The target is a DUF4440 domain-containing protein from Gammaproteobacteria.

Target sequence: MDNALEQRLKDIQPLLQELWPALARSLTQAELPALEVLGTAPSHIELRKDVYDQTHALFMEWRSALESYLGHLIVHANGRCYAEFDVLCAHPTKPKWVVEAVTAWGQQGAVKTELRLLPALE

Starting binder sequence: RERSLRLLAKFAEVKSILFRRGSYDDESAKEVAVEVFDEEELRLVAKMFEEGEEEQGESWAERAEREGFPGPTAPKKGWREVLAEAVEEKRRRS

Folding the sequences together gives this model.
Amino acid sequence: MDNALEQRLKDIQPLLQELWPALARSLTQAELPALEVLGTAPSHIELRKDVYDQTHALFMEWRSALESYLGHLIVHANGRCYAEFDVLCAHPTKPKWVVEAVTAWGQQGAVKTELRLLPALE
Amino acid sequence: RERSLRLLAKFAEVKSILFRRGSYDDESAKEVAVEVFDEEELRLVAKMFEEGEEEQGESWAERAEREGFPGPTAPKKGWREVLAEAVEEKRRRS
């Protein structure tokens, strides 16, 4: 891990300390199962040129033991972030809906979360 | 319900490919969706996103502008429109 990557990871620790509980609360409040991956070390992490503004963003991805995607987090140079983690289950109280993912975005002190719901196929 | 979840697990592969490439522009998202899904699968997942957005009332593009991102790792026009375009491209190739 290079020095720039280590410094960025250190700089975002306060954001991560806010982010992981926010995602977990979103799931608990919706009566959804916890995601064990939240807060664990990513399967892949790198600094990569940002597609939006030519700065460098911190990219993290989580994968299962079978190498299936579980989720990802991007933290932009300006401190704004976007996280998305697969839930992939039936909605516990809305029988015609499935929960595809839980998402979070914003910045330290102002993180928002949302569940992505999609109608189930017949 | 199981079919829906299987399709969404396959949709996760699209997200993974785009994330690993760092290329979440609308054209890349469409092309990867065309590569990952067969025609019937693509039609079905596109329907799920179309109907889901009708119930939510806000597109990804509208959210991105309101929030002032650089924002989600998702296409700017949103998955609904990207998947609809992917369905049309898949038809042209058949």
């Amino acid at each position: 891990m290079d020095n720039a990557l280590e410094q960025r990871l250190k700089d975002i620790q306060p954001l991560l300390q806010e982010l992981w509980p926010a995602l977990a609360r979103s799931l608990t409040q919706a009566e959804l199962p916890a995601l064990e991956v939240l807060g664990t070390a990513p399967s892949h992490i790198e600094l990569r040129k940002d597609v939006y503004d030519q700065t460098h963003a911190l990219f993290m991805e989580w994968r299962s033991a079978l190498e299936s995607y579980l989720g990802h987090l991007i933290v932009h140079a300006n401190g704004r972030c976007y996280a998305e983690f697969d839930v992939l289950c039936a909605h516990p109280t809305k029988p015609k809906w499935v929960v595809e993912a839980v998402t979070a975005w914003g910045q330290q002190g102002a993180v928002k979360t949302e569940l992505r719901l999609l109608p189930a196929l017949e | 319900r199981e079919r829906s979840l299987r399709l969404l697990a396959k949709f996760a592969e699209v997200k993974s490919i785009l994330f690993r490439r760092g290329s979440y522009d609308d054209e890349s998202a469409k092309e990867v969706a065309v590569e990952v899904f067969d025609e019937e699968e693509l039609r079905l997942v596109a329907k799920m996103f179309e109907e889901g957005e009708e119930e939510q009332g806000e597109s990804w593009a509208e959210r991105a502008e309101r929030e002032g991102f650089p924002g989600p790792t998702a296409p700017k026009k949103g998955w609904r429109e990207v998947l609809a375009e992917a369905v049309e491209e898949k038809r042209r190739r058949s």

All structures and binding outcomes here are computed, not measured.

## Variant 1: R1Y/M48Y

Q: The binder's R1 only grazes the target around A90 and V98, while its M48 rests on target L118 and L121. What happens with R1Y/M48Y?

A: The variant ranks far worse than the start, which remains the running best. Y1 lies against target A90, K96, V98 and A120 and hydrogen-bonds to the K96 backbone. Y48 keeps both leucines and adds target P119. These contacts do not explain the drop, and neither mutation can be blamed alone.

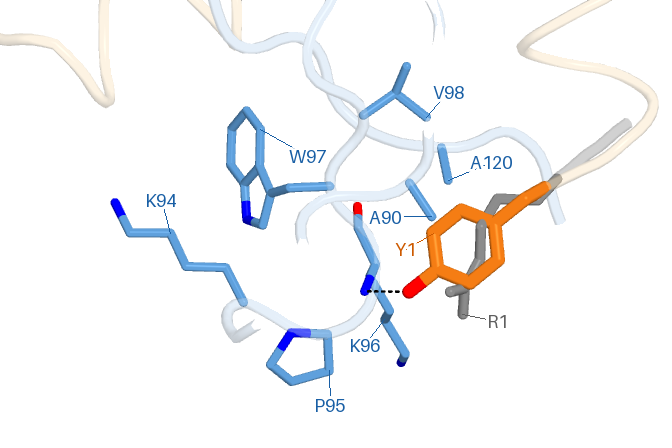
R1Y near target A90, K96, V98 and A120, with the old side chain gray, the new one orange and target residues blue. Throughout, dashed lines are the polar contacts of just the one model drawn; the text follows the consensus of the predictions, so the two can differ.

## Variant 2: F49Y/E65H

Q: In binder helix 3, F49 touches target L118, while E65 in helix 4 has no lasting target contact. How does F49Y/E65H fare?

A: It is a better predicted binder and becomes the running best. Y49 keeps target L118, reaches R116 and hydrogen-bonds to E100, while H65 stays out of steady contact. The added hydroxyl plausibly suits a spot where a leucine borders charged residues, though the two mutations are not tested separately.

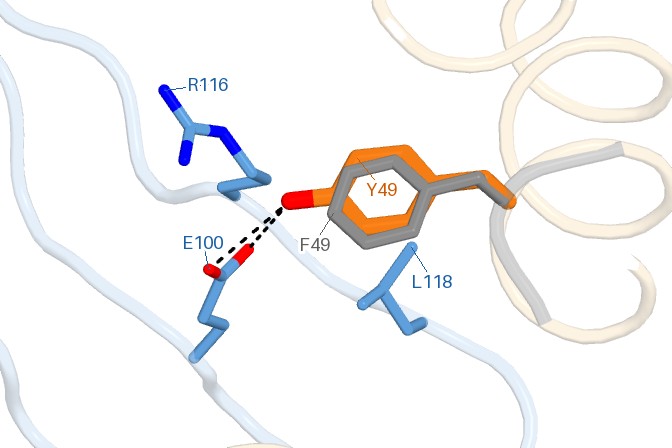
F49Y beside target E100, R116 and L118.

## Variant 3: R3H/F19E

Q: In binder helix 1, R3 touches target L121. The binder's F19 sits among target F59, M60, E61, H72 and I74, its backbone hydrogen-bonded to R48. What does R3H/F19E do?

A: Binding is predicted to be weaker. H3 still touches target L121. E19 gains a salt bridge to target R48 and a hydrogen bond to H72, but gives up M60, E61 and I74. The new polar bonds may not repay the loss of a broad aromatic surface, although R3H could also contribute.

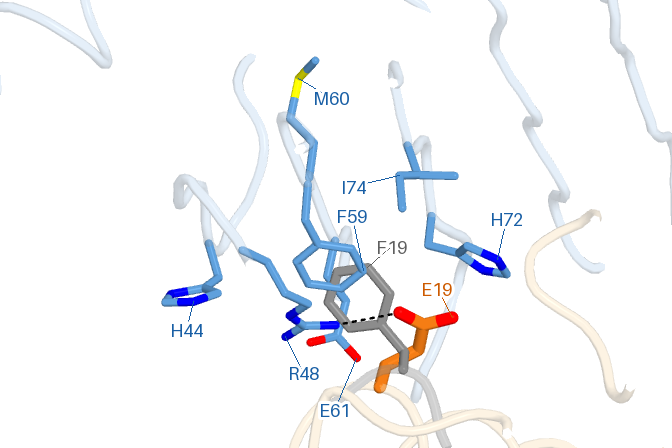
F19E among target R48, F59, M60, E61 and H72.

## Variant 4: W60P

Q: W60, at the start of binder helix 4, leans on target Y82, E114 and R116. Does W60P change the prediction?

A: The ranking is about the same, and the running best keeps W60. P60 contacts target W105 and E114, while the binder's Q56 and R63 pick up target W97 and W105, respectively. Proline is often tolerated in a helix's first turn, and these contacts may offset the missing indole.

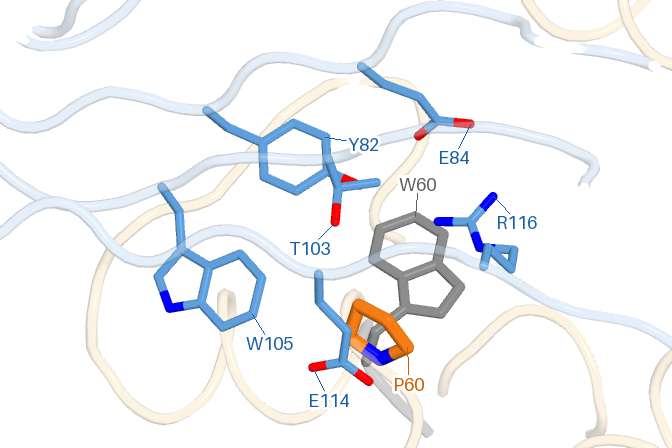
W60P with target Y82, W105, E114 and R116.

## Variant 5: R1M

Q: In the running best, R1 touches target A90, P95 and V98 and hydrogen-bonds to the P95 backbone. What follows from R1M?

A: By the model, this variant is more likely to bind, so M1 joins Y49 and H65 in the running best. Methionine lacks the hydrogen bond but settles against target A90, V98 and A120. A flexible, uncharged side chain probably suits this nonpolar patch better than arginine does.

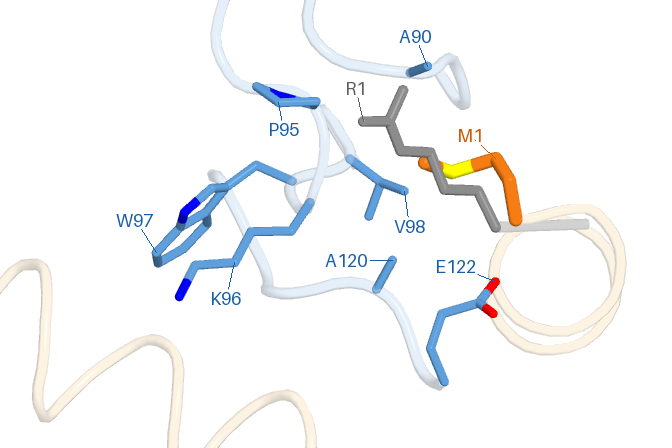
R1M near target A90, P95, V98 and A120.

## Variant 6: Y24F

Q: Y24, in a binder loop, hydrogen-bonds to target D50 and lies against Y52 and H76. Y24F removes only its hydroxyl. What is the effect?

A: The result is a poorer predicted binder, so Y24 stays. F24 merely brushes target Y52 and F59, and binder A64 and A74 lose their respective contacts with target W105 and Y82. The bond to D50 seems to hold the ring in place.

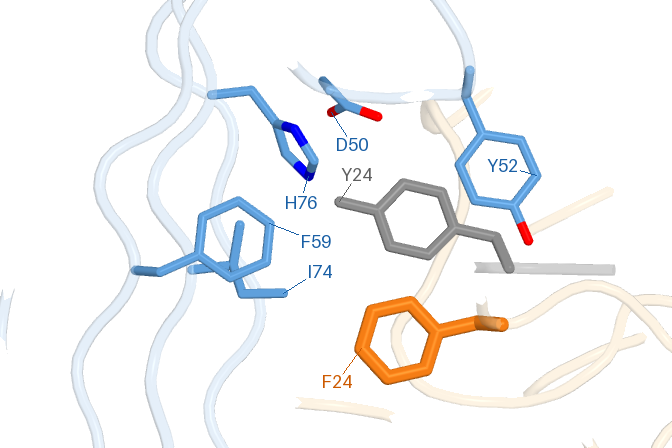
Y24F with target D50, Y52, F59 and H76.

## Variant 7: Y24L/Q56I

Q: Binder Y24 meets target D50, Y52 and H76, while Q56 in binder helix 3 touches target L117 and hydrogen-bonds to its backbone. How does Y24L/Q56I compare?

A: It ranks worse and is set aside. Neither L24 nor I56 keeps a steady contact with the target. Both mutations replace a hydrogen-bonding side chain with pure hydrocarbon, a likely cost, though their shares cannot be separated.

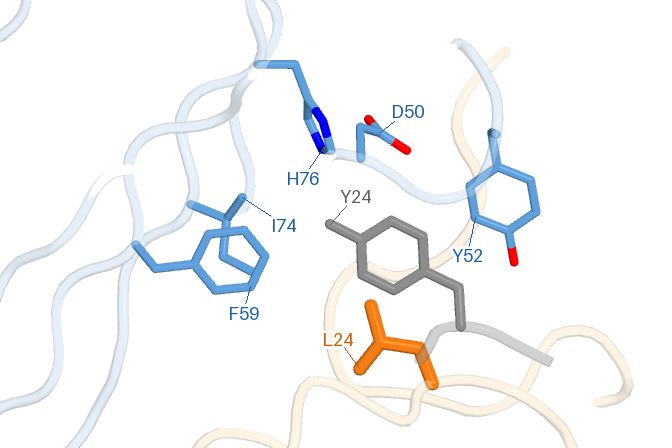
Y24L with target D50, Y52 and H76.

## Variant 8: F19Y

Q: The binder's F19 still sits among target F59, M60, E61, H72 and I74. What comes of adding a hydroxyl with F19Y?

A: The variant is predicted to bind more tightly, and Y19 enters the running best. It keeps the ring contacts apart from target I74, retains the backbone bond to R48, and adds hydrogen bonds to the backbone of M60 and E61. The gain probably comes from satisfying those backbone groups while preserving the aromatic fit. Elsewhere, binder G68 gains a backbone bond to target R80, and binder Y49 loses its bond to target E100, which therefore looks dispensable.

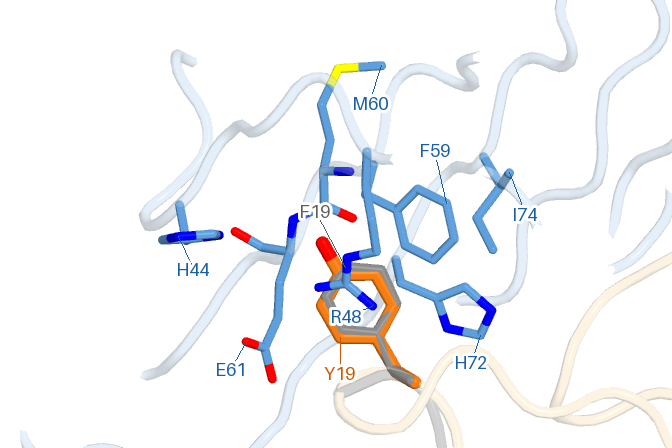
F19Y among target R48, F59, M60, E61 and H72.

## Variant 9: G52L

Q: G52, in binder helix 3, hardly reaches target W97 and P119. What happens when G52L gives it a side chain?

A: By the model, the design is far less likely to bind, and glycine stays. L52 reaches target L118, but binder S4, R20 and Y24 lose contacts with target A120, R48 and H76, respectively. Such scattered losses suggest that the added bulk shifts the binder's seating.

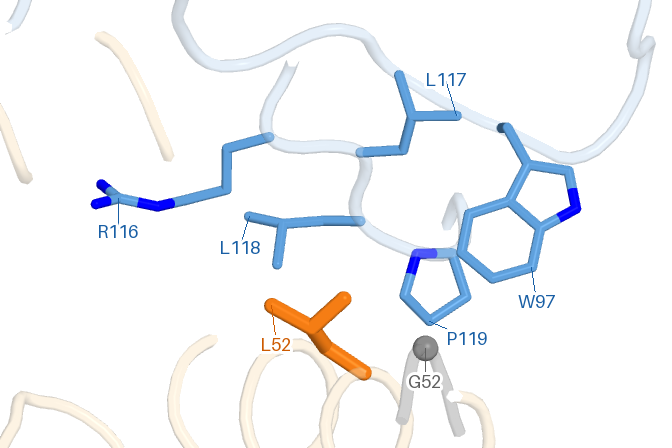
G52L near target W97, L118 and P119.

## Variant 10: K15R/P72M

Q: K15, in binder helix 1, forms salt bridges with target E84, D86 and E100 and touches Y69. The binder's loop residue P72 rests on target I74. Where does K15R/P72M rank?

A: It comes out roughly level with the running best and is not carried forward. R15 keeps the salt bridges and, like lysine, sits near the positive target R116, while M72 contacts target Y82 instead of I74. Either positive side chain appears to serve the acidic cluster, though the paired mutations could mask each other's effects.

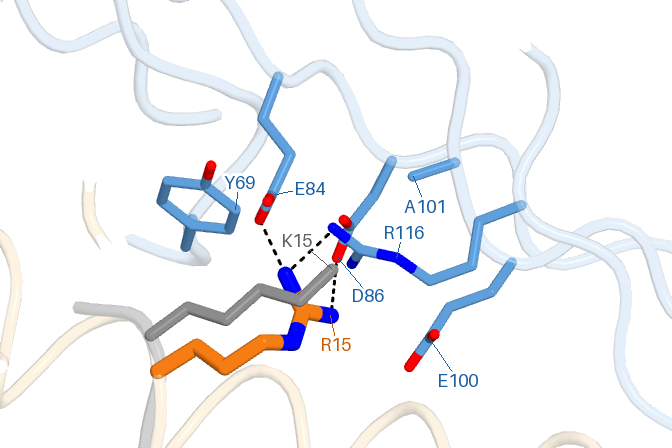
K15R with target E84, D86, E100 and R116.

## Variant 11: Y24F alongside Y19

Q: With Y19 in the binder, Y24 hydrogen-bonds to target D50 and touches V51, Y52 and H76. How does Y24F fare in this setting?

A: Predicted binding is far weaker, and the tyrosine is kept. F24 leaves those partners for target H72, while binder A64 loses target Y82 and W105. Removing the hydroxyl has now hurt in two backgrounds, which strengthens the inference that it anchors this loop.

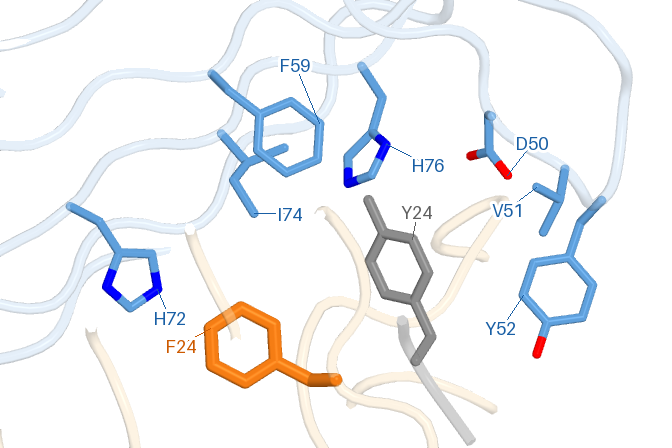
Y24F with target D50, V51, Y52, H72 and H76.

## Variant 12: Y49N

Q: Binder Y49 now lies against target R116 and L118. What does the smaller polar side chain of Y49N bring?

A: It makes a poorer predicted binder, so Y49 remains. N49 hydrogen-bonds to target R116 but loses L118, as does the neighboring binder M48. This position seems to need enough nonpolar surface to cover the leucine, which a short amide cannot supply.

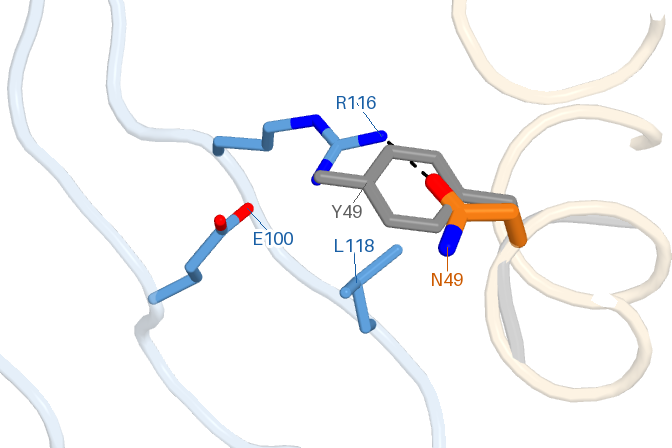
Y49N beside target E100, R116 and L118.

## Variant 13: Y19W

Q: Binder Y19 contacts target F59, M60, E61 and H72 and bonds to the backbone of M60 and E61. How does the larger ring of Y19W do?

A: Tryptophan ranks worse, leaving the running best unchanged. W19 touches the same residues and keeps the hydrogen bond to target M60, but not the one to E61. Tyrosine's hydroxyl can both donate and accept, whereas the indole NH only donates, which may explain the preference.

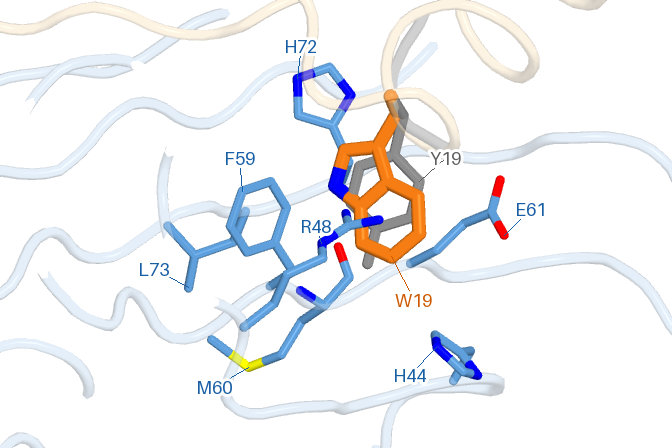
Y19W among target F59, M60, E61 and H72.

## Variant 14: W79D

Q: W79, in binder helix 5, makes only glancing contact with target R116. What happens when W79D puts a negative charge there?

A: The variant is predicted to bind far more weakly and is dropped. D79 does form a salt bridge with target R116, but binder Y19 loses its hold on target M60. The tryptophan may support the binder's own fold, a role that target contacts alone would not reveal.

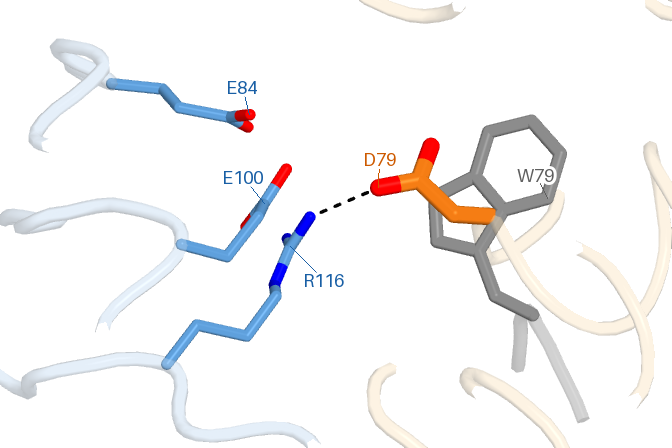
W79D near target E84, E100 and R116.

## Variant 15: G71M

Q: G71, in the loop after binder helix 4, just skims target Y82. What does G71M do?

A: This is a much poorer predicted binder, and G71 is retained. M71 contacts target D50, while binder Y24 loses both its hydrogen bond to that aspartate and its contact with target V51. Methionine seems to crowd the tyrosine's site, and the loop may also need glycine's backbone freedom.

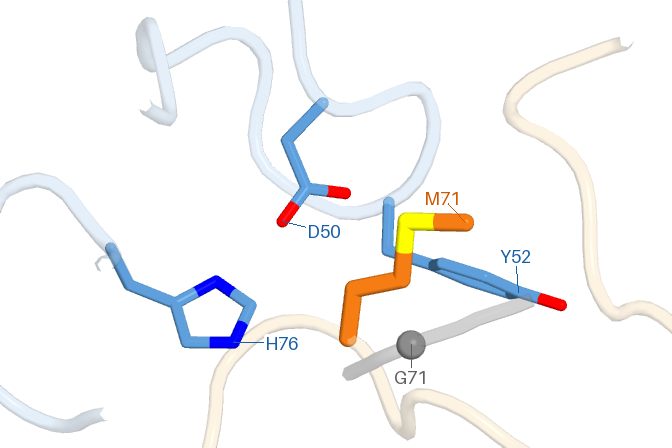
G71M near target D50, Y52 and H76, with the old binder laid onto the new pose.

## Variant 16: S59A

Q: S59, in the loop before binder helix 4, hydrogen-bonds to target E114. How does S59A compare?

A: The model rates it less likely to bind, so serine stays. A59 has no lasting target contact, and binder S16 and Y19 lose hydrogen bonds to target E61 and M60, respectively. The serine hydroxyl probably helps position the binder on the target strand carrying E114.

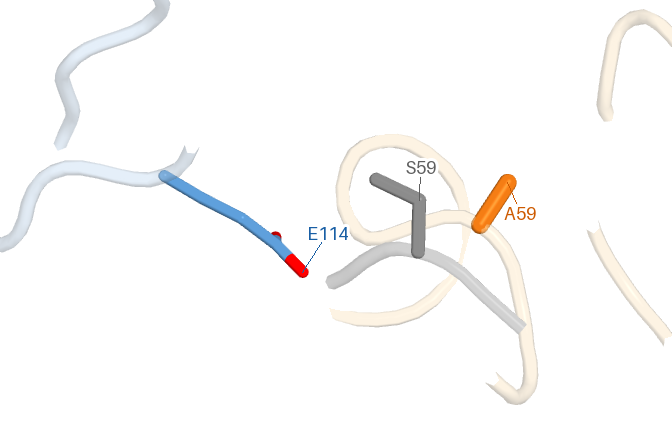
S59A beside target E114.

## The overall best design

Variant 8 is the overall best. It carries R1M/F19Y/F49Y/E65H and ranks far better than the start, with a confidently predicted interface.

Final binder sequence: MERSLRLLAKFAEVKSILYRRGSYDDESAKEVAVEVFDEEELRLVAKMYEEGEEEQGESWAERAHREGFPGPTAPKKGWREVLAEAVEEKRRRS

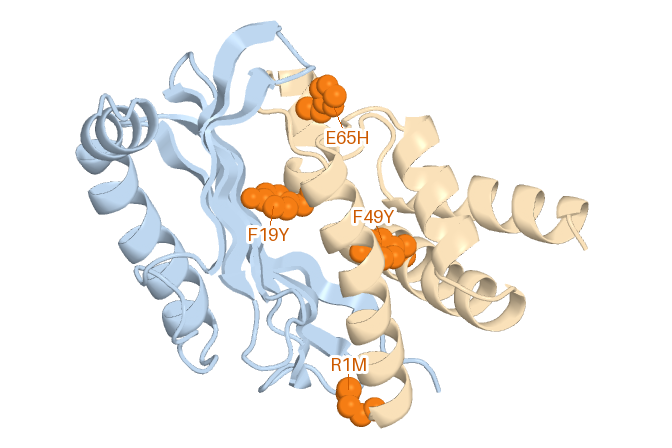
The whole final complex, with the target pale blue, the binder pale orange and the side chains that differ from the start as orange spheres.

## What this target wants from a binder

The predictions favor aromatic rings paired with well-placed hydroxyls on this largely strand-built surface. Tyrosine is preferred at binder position 19, covering target F59 and H72 while bonding to the M60 and E61 backbone, and at position 24, bonding to target D50. Position 49 favors a ring over target L118, with less certain evidence for the hydroxyl.

They also favor methionine at binder position 1 against target A90, V98 and A120, and serine at 59 for target E114. Lysine or arginine at 15 can pair with target E84, D86 and E100. Binder L5, L8, L44 and M48 add nonpolar contacts around target L88, V98, L118 and L121, though none is tested alone. Position 60 tolerates proline as well as tryptophan.

The predictions disfavor bulky replacements for binder G52 and G71, aspartate in place of W79, and removal of the hydroxyls at 24 and 59. A new contact or salt bridge tends not to improve predicted binding when established contacts are lost along the way.